# Side-chain swaps in a nanobody against a Metabacillus IDEAL domain-containing protein

The target was an IDEAL domain-containing protein from Metabacillus.

Target sequence: MKIPSKKDNEKSILAIARWKMENEFLLKMLKNSFLQYGRDLDIDPLSKDDSLQLIEKITNEKDKDTEWYEVVEDVVYSYLTNQE

Starting nanobody, numbered sequentially along the chain: QVQLVESGGGLVQAGDSLRLSCAASGRTIIIYNYGWFRQALGKEREFVAVIFAVGGRTYYTDSVKGRFTISRDNAKNTVYLQMNSLKPEDTAVYYCARLKTVRRKLLTKEEGYDYWGQGTQVTVSS

Co-folded model of the target and the binder:
Amino acid sequence: MKIPSKKDNEKSILAIARWKMENEFLLKMLKNSFLQYGRDLDIDPLSKDDSLQLIEKITNEKDKDTEWYEVVEDVVYSYLTNQE
Amino acid sequence: QVQLVESGGGLVQAGDSLRLSCAASGRTIIIYNYGWFRQALGKEREFVAVIFAVGGRTYYTDSVKGRFTISRDNAKNTVYLQMNSLKPEDTAVYYCARLKTVRRKLLTKEEGYDYWGQGTQVTVSS
């Protein structure tokens, strides 16, 4: 019987918490973007896996022709539309 | 996956109105953004209008502003294009499409859309 690693789960939770602390403006944009779709992340948070996925996309999808709010809005739209 | 089916095209006279429908298959489409494109014979497909789920925002190409209205009915999973004061230069096959991105520079480009209908012909005679 396989048991998931508790240490890997703790590393992911800590990584998410660190990103939130280091990126307060992006976190605010992310929360506001979800609110536009009727989801309050303070009441209905993202799972650990979804949080890591969104953080990675936000970090990797910024380019010089795109503002941060556009990246966040686009990542959220993609997330919500791919949950089918 | 989604399937998009346009209807409501036909032959009309200049000055007439026509309403196109785009039925989206699937359950709820309330969060998706949709656009209309058109393609006249011998030309590239061009952007006409887009409607966003959040806030009901709309954006139109300049040549149709004030004449065309994009709207949606989430209960019917349907997007509409109301076309008033039609002109011969509006003659085209009209396609609805689902937006895959909200990035502004891609809203008017085919690459910003991931699903397309088969098209419906609109012919405006003088």

All structures and outcomes described here were predicted by computer, and none was confirmed by experiment.

## Round 1: I29Y and G56L

With I29Y in CDR1 and G56L in CDR2, the nanobody was expected to bind about as well as before. Neither position made lasting contact with the target before or after the swaps, so the added bulk apparently had nothing to engage. The starting design was kept.

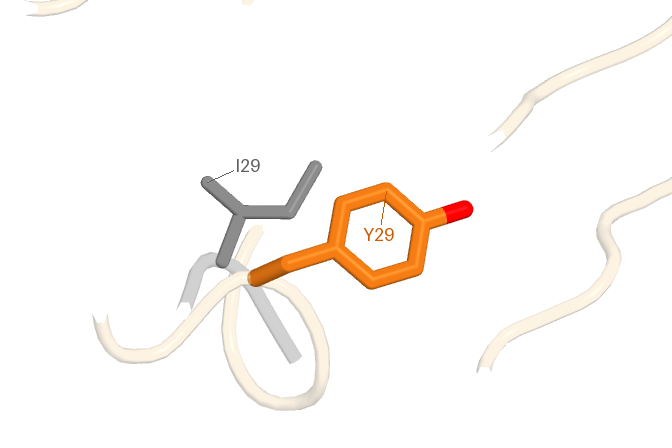
The I29Y swap, with the old side chain in gray and the new one in orange; target residues, blue in close-ups, were too distant to be drawn here. Dashes in these pictures mark polar contacts in a single prediction; only those that persist from model to model count as bonds in the text.

## Round 2: V102T and R104K

The CDR3 swaps V102T and R104K were expected to give a stronger binder. Val102 had rested against the target's Glu73, Asp74 and Tyr77, with its backbone hydrogen-bonded to Asp74. Threonine, similarly branched but bearing a hydroxyl, kept that bond and the Tyr77 contact, gave up the Glu73 contact, and added a hydrogen bond to the Asp74 backbone.

Lys104 preserved the arginine's backbone hydrogen bond to target Glu70 and also bonded to target Tyr69. Elsewhere, binder Arg57 formed a salt bridge with Glu73, and binder Arg103 settled against Glu70. The added polar contacts plausibly explained the gain, though neither swap could be credited alone. Both were carried forward.

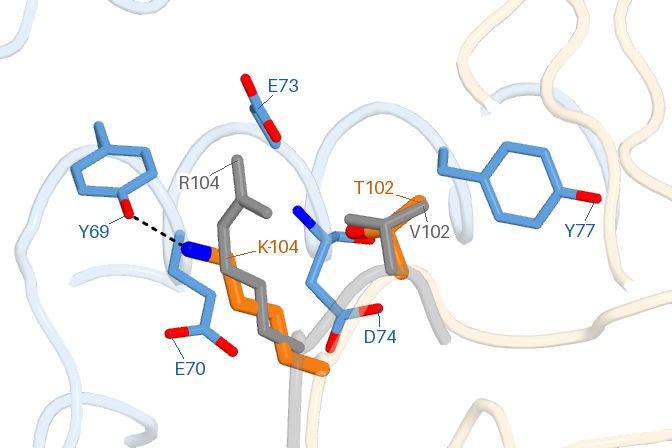
V102T and R104K beside target Tyr69, Glu70, Glu73, Asp74 and Tyr77.

## Round 3: T102S

The T102S variant was expected to be a weaker binder than the best design so far. Serine retained the hydrogen bonds with target Asp74 but no longer lay against target Tyr77, and binder Arg103 lost its packing against target Glu70. Since serine lacks only threonine's methyl group, the position appeared to need nonpolar contact as well as hydrogen bonding. Thr102 stayed.

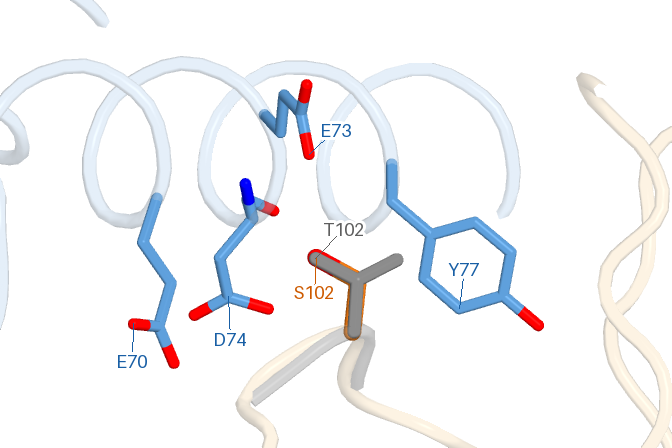
T102S with target Glu70, Glu73, Asp74 and Tyr77.

## Round 4: T101Y and K104E

A much weaker binder was predicted when T101Y and K104E were combined in CDR3. Thr101 had hydrogen-bonded to target Asp74, whereas tyrosine only grazed target Asp74 and Tyr77. Glu104 lost the lysine's bonds to target Tyr69 and Glu70, and the salt bridge from binder Arg57 to target Glu73 disappeared. New hydrogen bonds from binder Thr102 and Arg103 to Asp74 did not compensate. Repulsion between Glu104 and the acidic target surface was a likely cause, although the bulky tyrosine may have contributed. Both swaps were discarded.

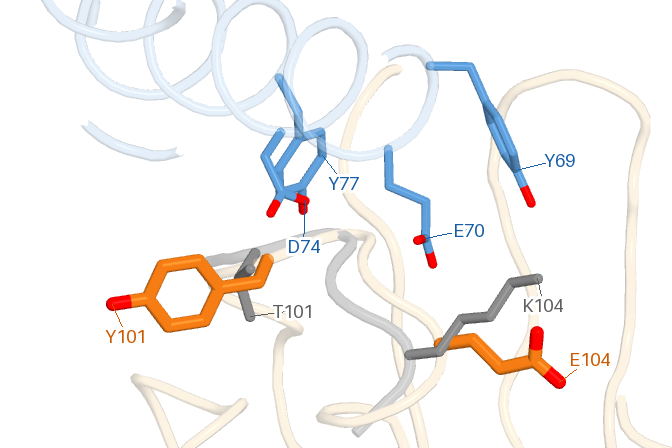
T101Y and K104E near target Tyr69, Glu70, Asp74 and Tyr77.

## Round 5: V54I

The CDR2 swap V54I left the expected binding essentially unchanged. Isoleucine sat against the target's helical residues Gln36 and Tyr37, just as valine had. Its extra carbon found no new partner, and Val54 was retained.

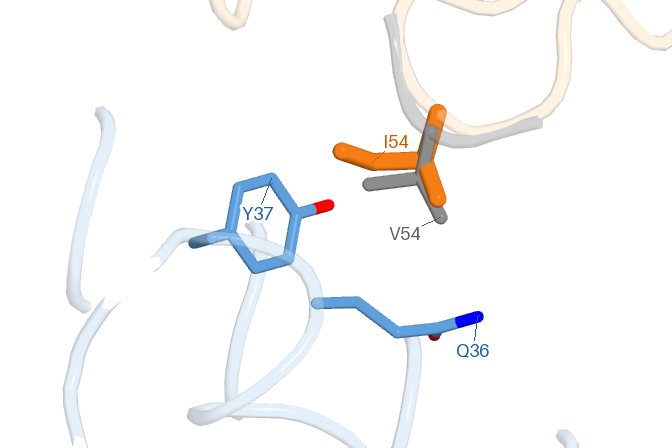
V54I against target Gln36 and Tyr37.

## Round 6: N33G and F52I

Pairing N33G in CDR1 with F52I in CDR2 was expected to make the binder neither stronger nor weaker. Glycine lost the asparagine's packing against target Tyr77 but kept the backbone hydrogen bond to it, which needs no side chain. Binder position 52 had no stable target contact with either residue. Binder Ile31 also loosened from target Tyr37 and Leu80, and binder Arg103 from target Glu70. The contacts did not explain why these losses cost so little. Neither swap was adopted.

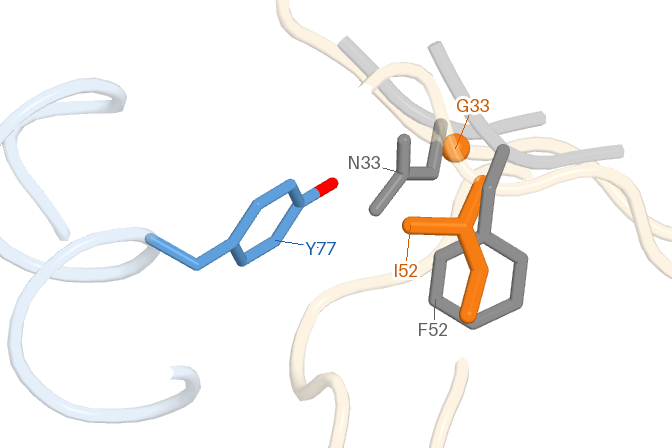
N33G and F52I, shown with target Tyr77.

## Round 7: T101R and R103E

The design carrying T101R and R103E in CDR3 was expected to be a far weaker binder. Thr101 had hydrogen-bonded to target Asp74, while Arg103 had formed salt bridges with target Glu61 and Asp74. The variant could not be placed reliably on the target, so its contacts were unknown. Reversing the charge at position 103 would plausibly turn attraction into repulsion, but a long arginine at 101 might also have fitted poorly. The pair was dropped.

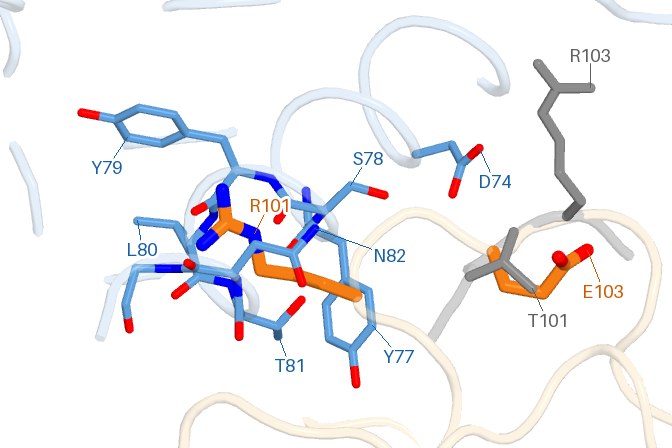
The T101R and R103E variant laid onto the earlier design's pose, with target Asp74 and Tyr77 through Gln83.

## Round 8: V54N and T102P

Predicted binding fell sharply with V54N in CDR2 and T102P in CDR3. No trustworthy arrangement of the complex emerged, leaving only the earlier contacts to reason from. Proline has no amide hydrogen and restricts the backbone, so it may have disrupted the bonding between binder Thr102 and target Asp74. Asparagine, meanwhile, put a polar group where Val54 had leaned on target Gln36 and Tyr37. Either could have been responsible, and neither was kept.

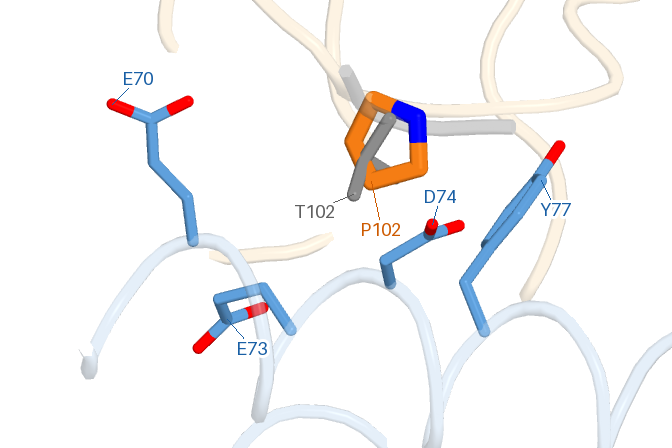
T102P with target Glu70, Glu73, Asp74 and Tyr77.

## Round 9: Y32V and K100Y

Y32V in CDR1 and K100Y in CDR3 were expected to yield a comparable binder. Tyr32 had lain against target Thr81 and hydrogen-bonded to target Glu84, whereas valine only brushed target Tyr77 and Thr81. Binder position 100 stayed at the margin of the interface. Binder Arg27 gained contact with Glu84, while binder Arg57 lost its salt bridge. These changes were presumably minor or offsetting, and the round 2 design remained the best so far.

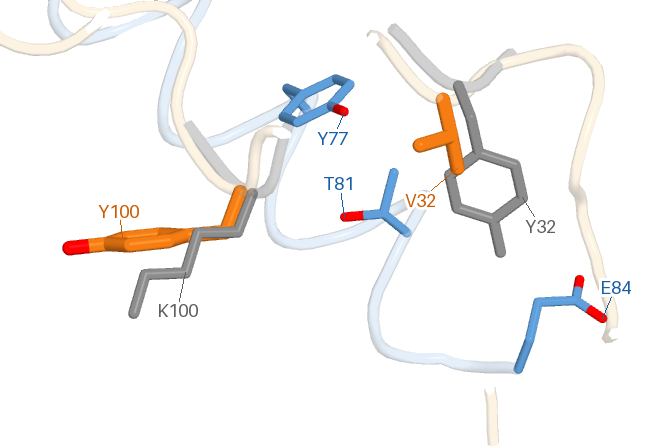
Y32V and K100Y near target Tyr77, Thr81 and Glu84.

## Round 10: Y32Q

On its own, Y32Q made no appreciable difference to expected binding. Glutamine maintained the contact with target Thr81 but not the hydrogen bond to target Glu84, and binder Arg103 eased off target Glu70. Together with the previous round, this suggested that the tyrosine's ring and hydroxyl brought little net benefit. The swap was not taken up.

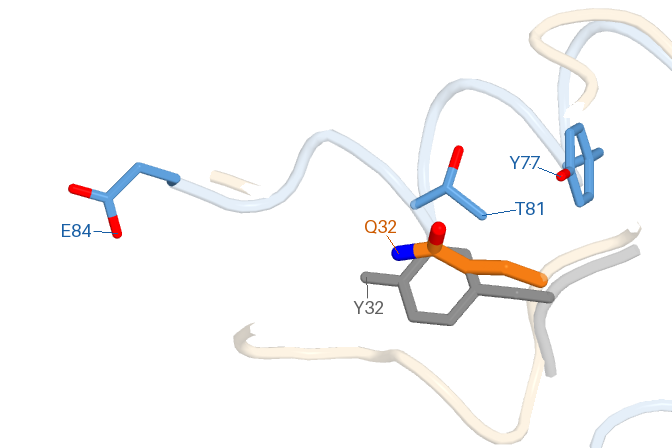
Y32Q beside target Tyr77, Thr81 and Glu84.

## Round 11: I31L and R57F

A binder of similar strength was expected from I31L in CDR1 with R57F in CDR2. Leucine covered target Tyr37 and Leu80 as isoleucine had, and also reached target Thr81, consistent with a nonpolar patch that accepts either shape. Phenylalanine lost the arginine's salt bridge to target Glu73 and found no lasting replacement. Either that bridge mattered little or leucine made up for it. The best design so far was unchanged.

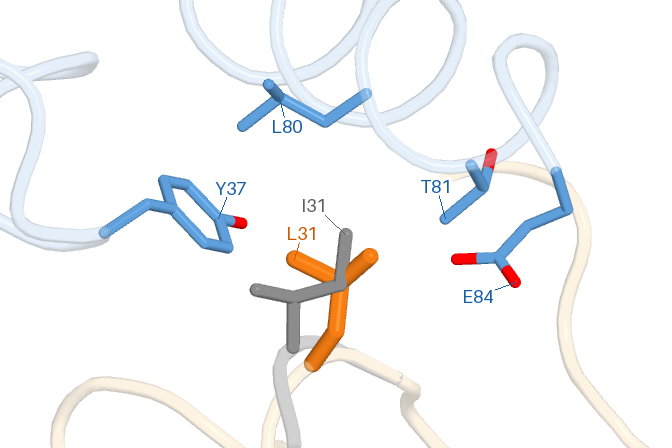
I31L among target Tyr37, Leu80, Thr81 and Glu84.

## Round 12: R103N and K104Y

Together, R103N and K104Y were expected to make the nanobody a weaker binder. Asn103 lost the arginine's salt bridges to target Glu61 and Asp74 and hardly reached the latter. Tyr104 only skimmed target Glu70, without the lysine's hydrogen bonds to that residue and to target Tyr69. Removing positive charge from a loop facing acidic residues probably accounted for the decline, though the share of each swap was unknown. Both were set aside.

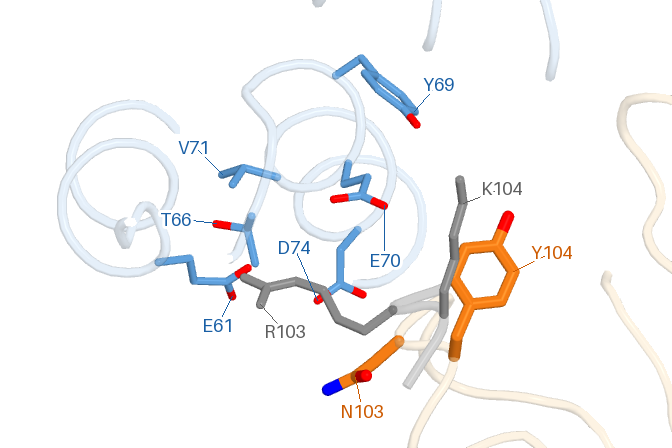
R103N and K104Y with target Glu61, Thr66, Tyr69, Glu70, Val71 and Asp74.

## Round 13: R27K and K100R

Expected binding held level with R27K in CDR1 and K100R in CDR3. Lys27 lay more closely against target Glu84 than arginine had, while Arg100, like the lysine before it, made only glancing contact with target Tyr77. Both swaps conserved charge at the edge of the interface, which may be why they mattered little. Neither was carried forward.

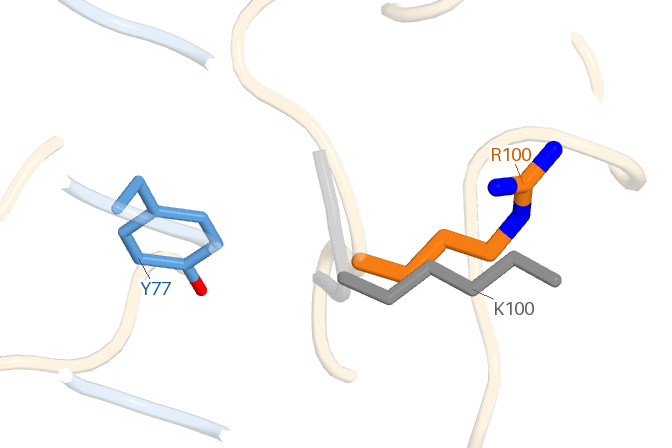
K100R next to target Tyr77.

## Round 14: Y32S

The single CDR1 swap Y32S was expected to produce a stronger binder. Serine gave up the tyrosine's hydrogen bond to target Glu84 and scarcely met target Tyr77 and Thr81. However, binder Thr28 now rested on Thr81 and binder Arg98 hydrogen-bonded to the Thr81 backbone, although binder Arg57 lost its salt bridge.

A very small side chain may have let these other residues approach the end of the target helix in a way that valine and glutamine had not. The Ser32 variant became the best design so far.

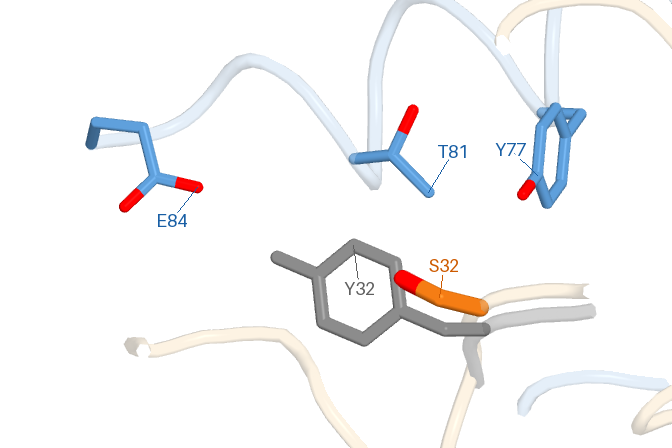
Y32S with target Tyr77, Thr81 and Glu84.

## Round 15: T101S and R103K

With T101S and R103K, the nanobody was expected to bind about as strongly as the Ser32 design. Ser101 preserved the threonine's hydrogen bond to target Asp74. In this background Arg103 had formed a salt bridge with target Asp63 and lain against Asp74; lysine lacked the bridge but lay along target Glu70 and Asp74. A long, positive side chain thus seemed to serve without any particular pairing. The swaps were not retained.

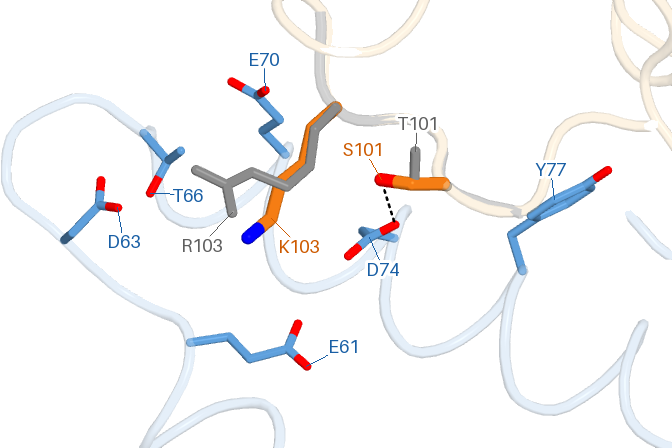
T101S and R103K near target Glu61, Asp63, Thr66, Glu70, Asp74 and Tyr77.

## Round 16: L99V and T101D

A stronger binder was expected from the CDR3 swaps L99V and T101D. Val99 kept the leucine's backbone hydrogen bond to target Tyr77 and added packing against that residue. Asp101 replaced a hydrogen bond to target Asp74 with a close approach of like charges, which is normally unfavorable. Binder Arg57 regained its salt bridge to target Glu73 and binder Lys104 its hydrogen bond to target Tyr69, while binder Arg103 came away from Asp74.

The closer fit at Tyr77 and the restored polar contacts may have outweighed the repulsion, but neither swap was tested alone. Both entered the best design so far.

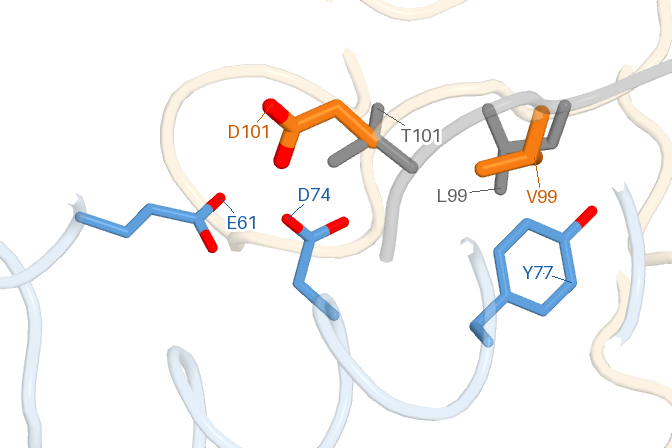
L99V and T101D beside target Glu61, Asp74 and Tyr77.

## Round 17: V99F

V99F was expected to make a much weaker binder. Phenylalanine held the backbone hydrogen bond to target Tyr77 but lost the valine's packing there. Binder Arg57 also parted from target Glu73, and binder Arg103 from target Thr66 and Glu70. Such scattered losses suggested that a rigid ring disturbed the fit at a site that had accommodated leucine and valine. Val99 was kept.

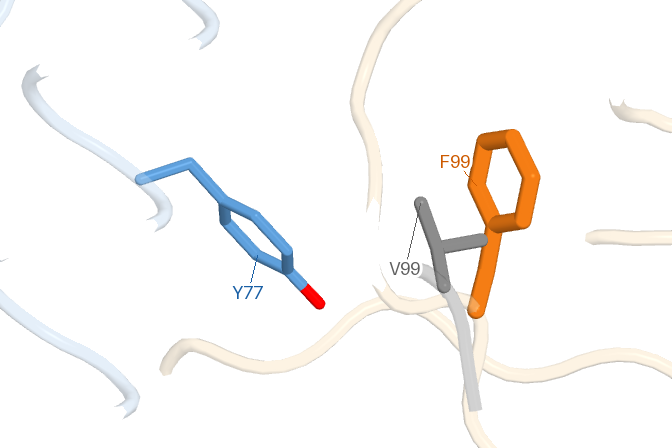
V99F next to target Tyr77.

## Round 18: R57N and D101G

The combination of R57N in CDR2 and D101G in CDR3 was expected to be a weaker binder. Asn57 lost the salt bridge to target Glu73. Glycine removed the like charge beside target Asp74 but made only faint contact itself, and binder Lys104 lost its hydrogen bonds to target Tyr69 and Glu70. A new backbone hydrogen bond from binder Lys100 to target Ser78 did not make up the difference. Glycine may have loosened the loop, although its effect could not be separated from that of R57N. Neither swap was adopted.

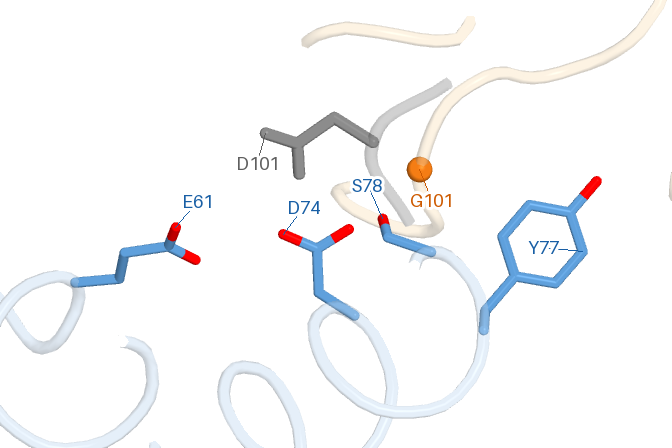
D101G with target Glu61, Asp74, Tyr77 and Ser78.

## The final design: Y32S, L99V, T101D, V102T and R104K

The best design overall came from round 16. Its interface was predicted with confidence, and it was expected to be a far stronger binder than the starting nanobody.

Final sequence: QVQLVESGGGLVQAGDSLRLSCAASGRTIIISNYGWFRQALGKEREFVAVIFAVGGRTYYTDSVKGRFTISRDNAKNTVYLQMNSLKPEDTAVYYCARVKDTRKKLLTKEEGYDYWGQGTQVTVSS

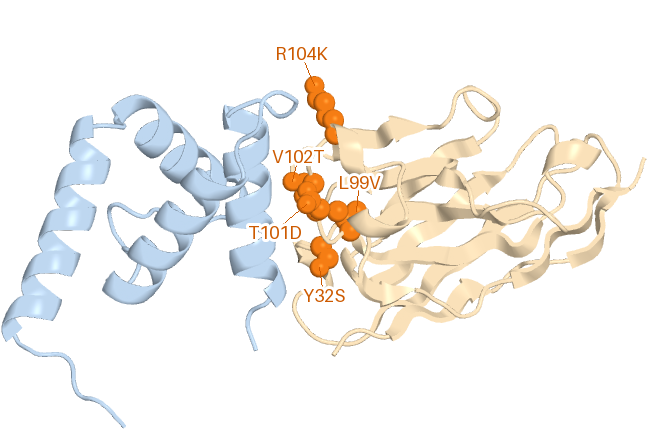
The whole final complex, with the target in pale blue, the binder in pale orange and the side chains that differ from the start as orange spheres.

## What the predictions favored

The predictions favored a CDR3 fitted closely to the target helix bearing Glu70, Asp74 and Tyr77. Compact, branched residues suited binder positions 99 and 102, where valine and threonine combined backbone hydrogen bonds with packing against Tyr77. Positive side chains were preferred at 103 and 104, facing the acidic surface, with arginine or lysine at the former and lysine at the latter. Position 101 accepted small polar residues, although aspartate's own contribution remained unresolved.

Around this core, aliphatic side chains at binder positions 31 and 54 covered the target patch around Tyr37, and the backbone of binder residue 33 bonded to target Tyr77. Serine was the most favorable residue tried at binder position 32. Binder Arg57 offered a salt bridge to target Glu73 that was not always needed, while swaps at binder positions 27, 29, 52, 56 and 100 made little apparent difference.

The clearest things to avoid were phenylalanine at 99 and serine at 102, each unfavorable as a single swap. On the less direct evidence of paired swaps, the predictions also disfavored neutral and especially acidic residues at 103 and 104, bulky residues or glycine at 101, proline at 102, and asparagine at 54 or 57.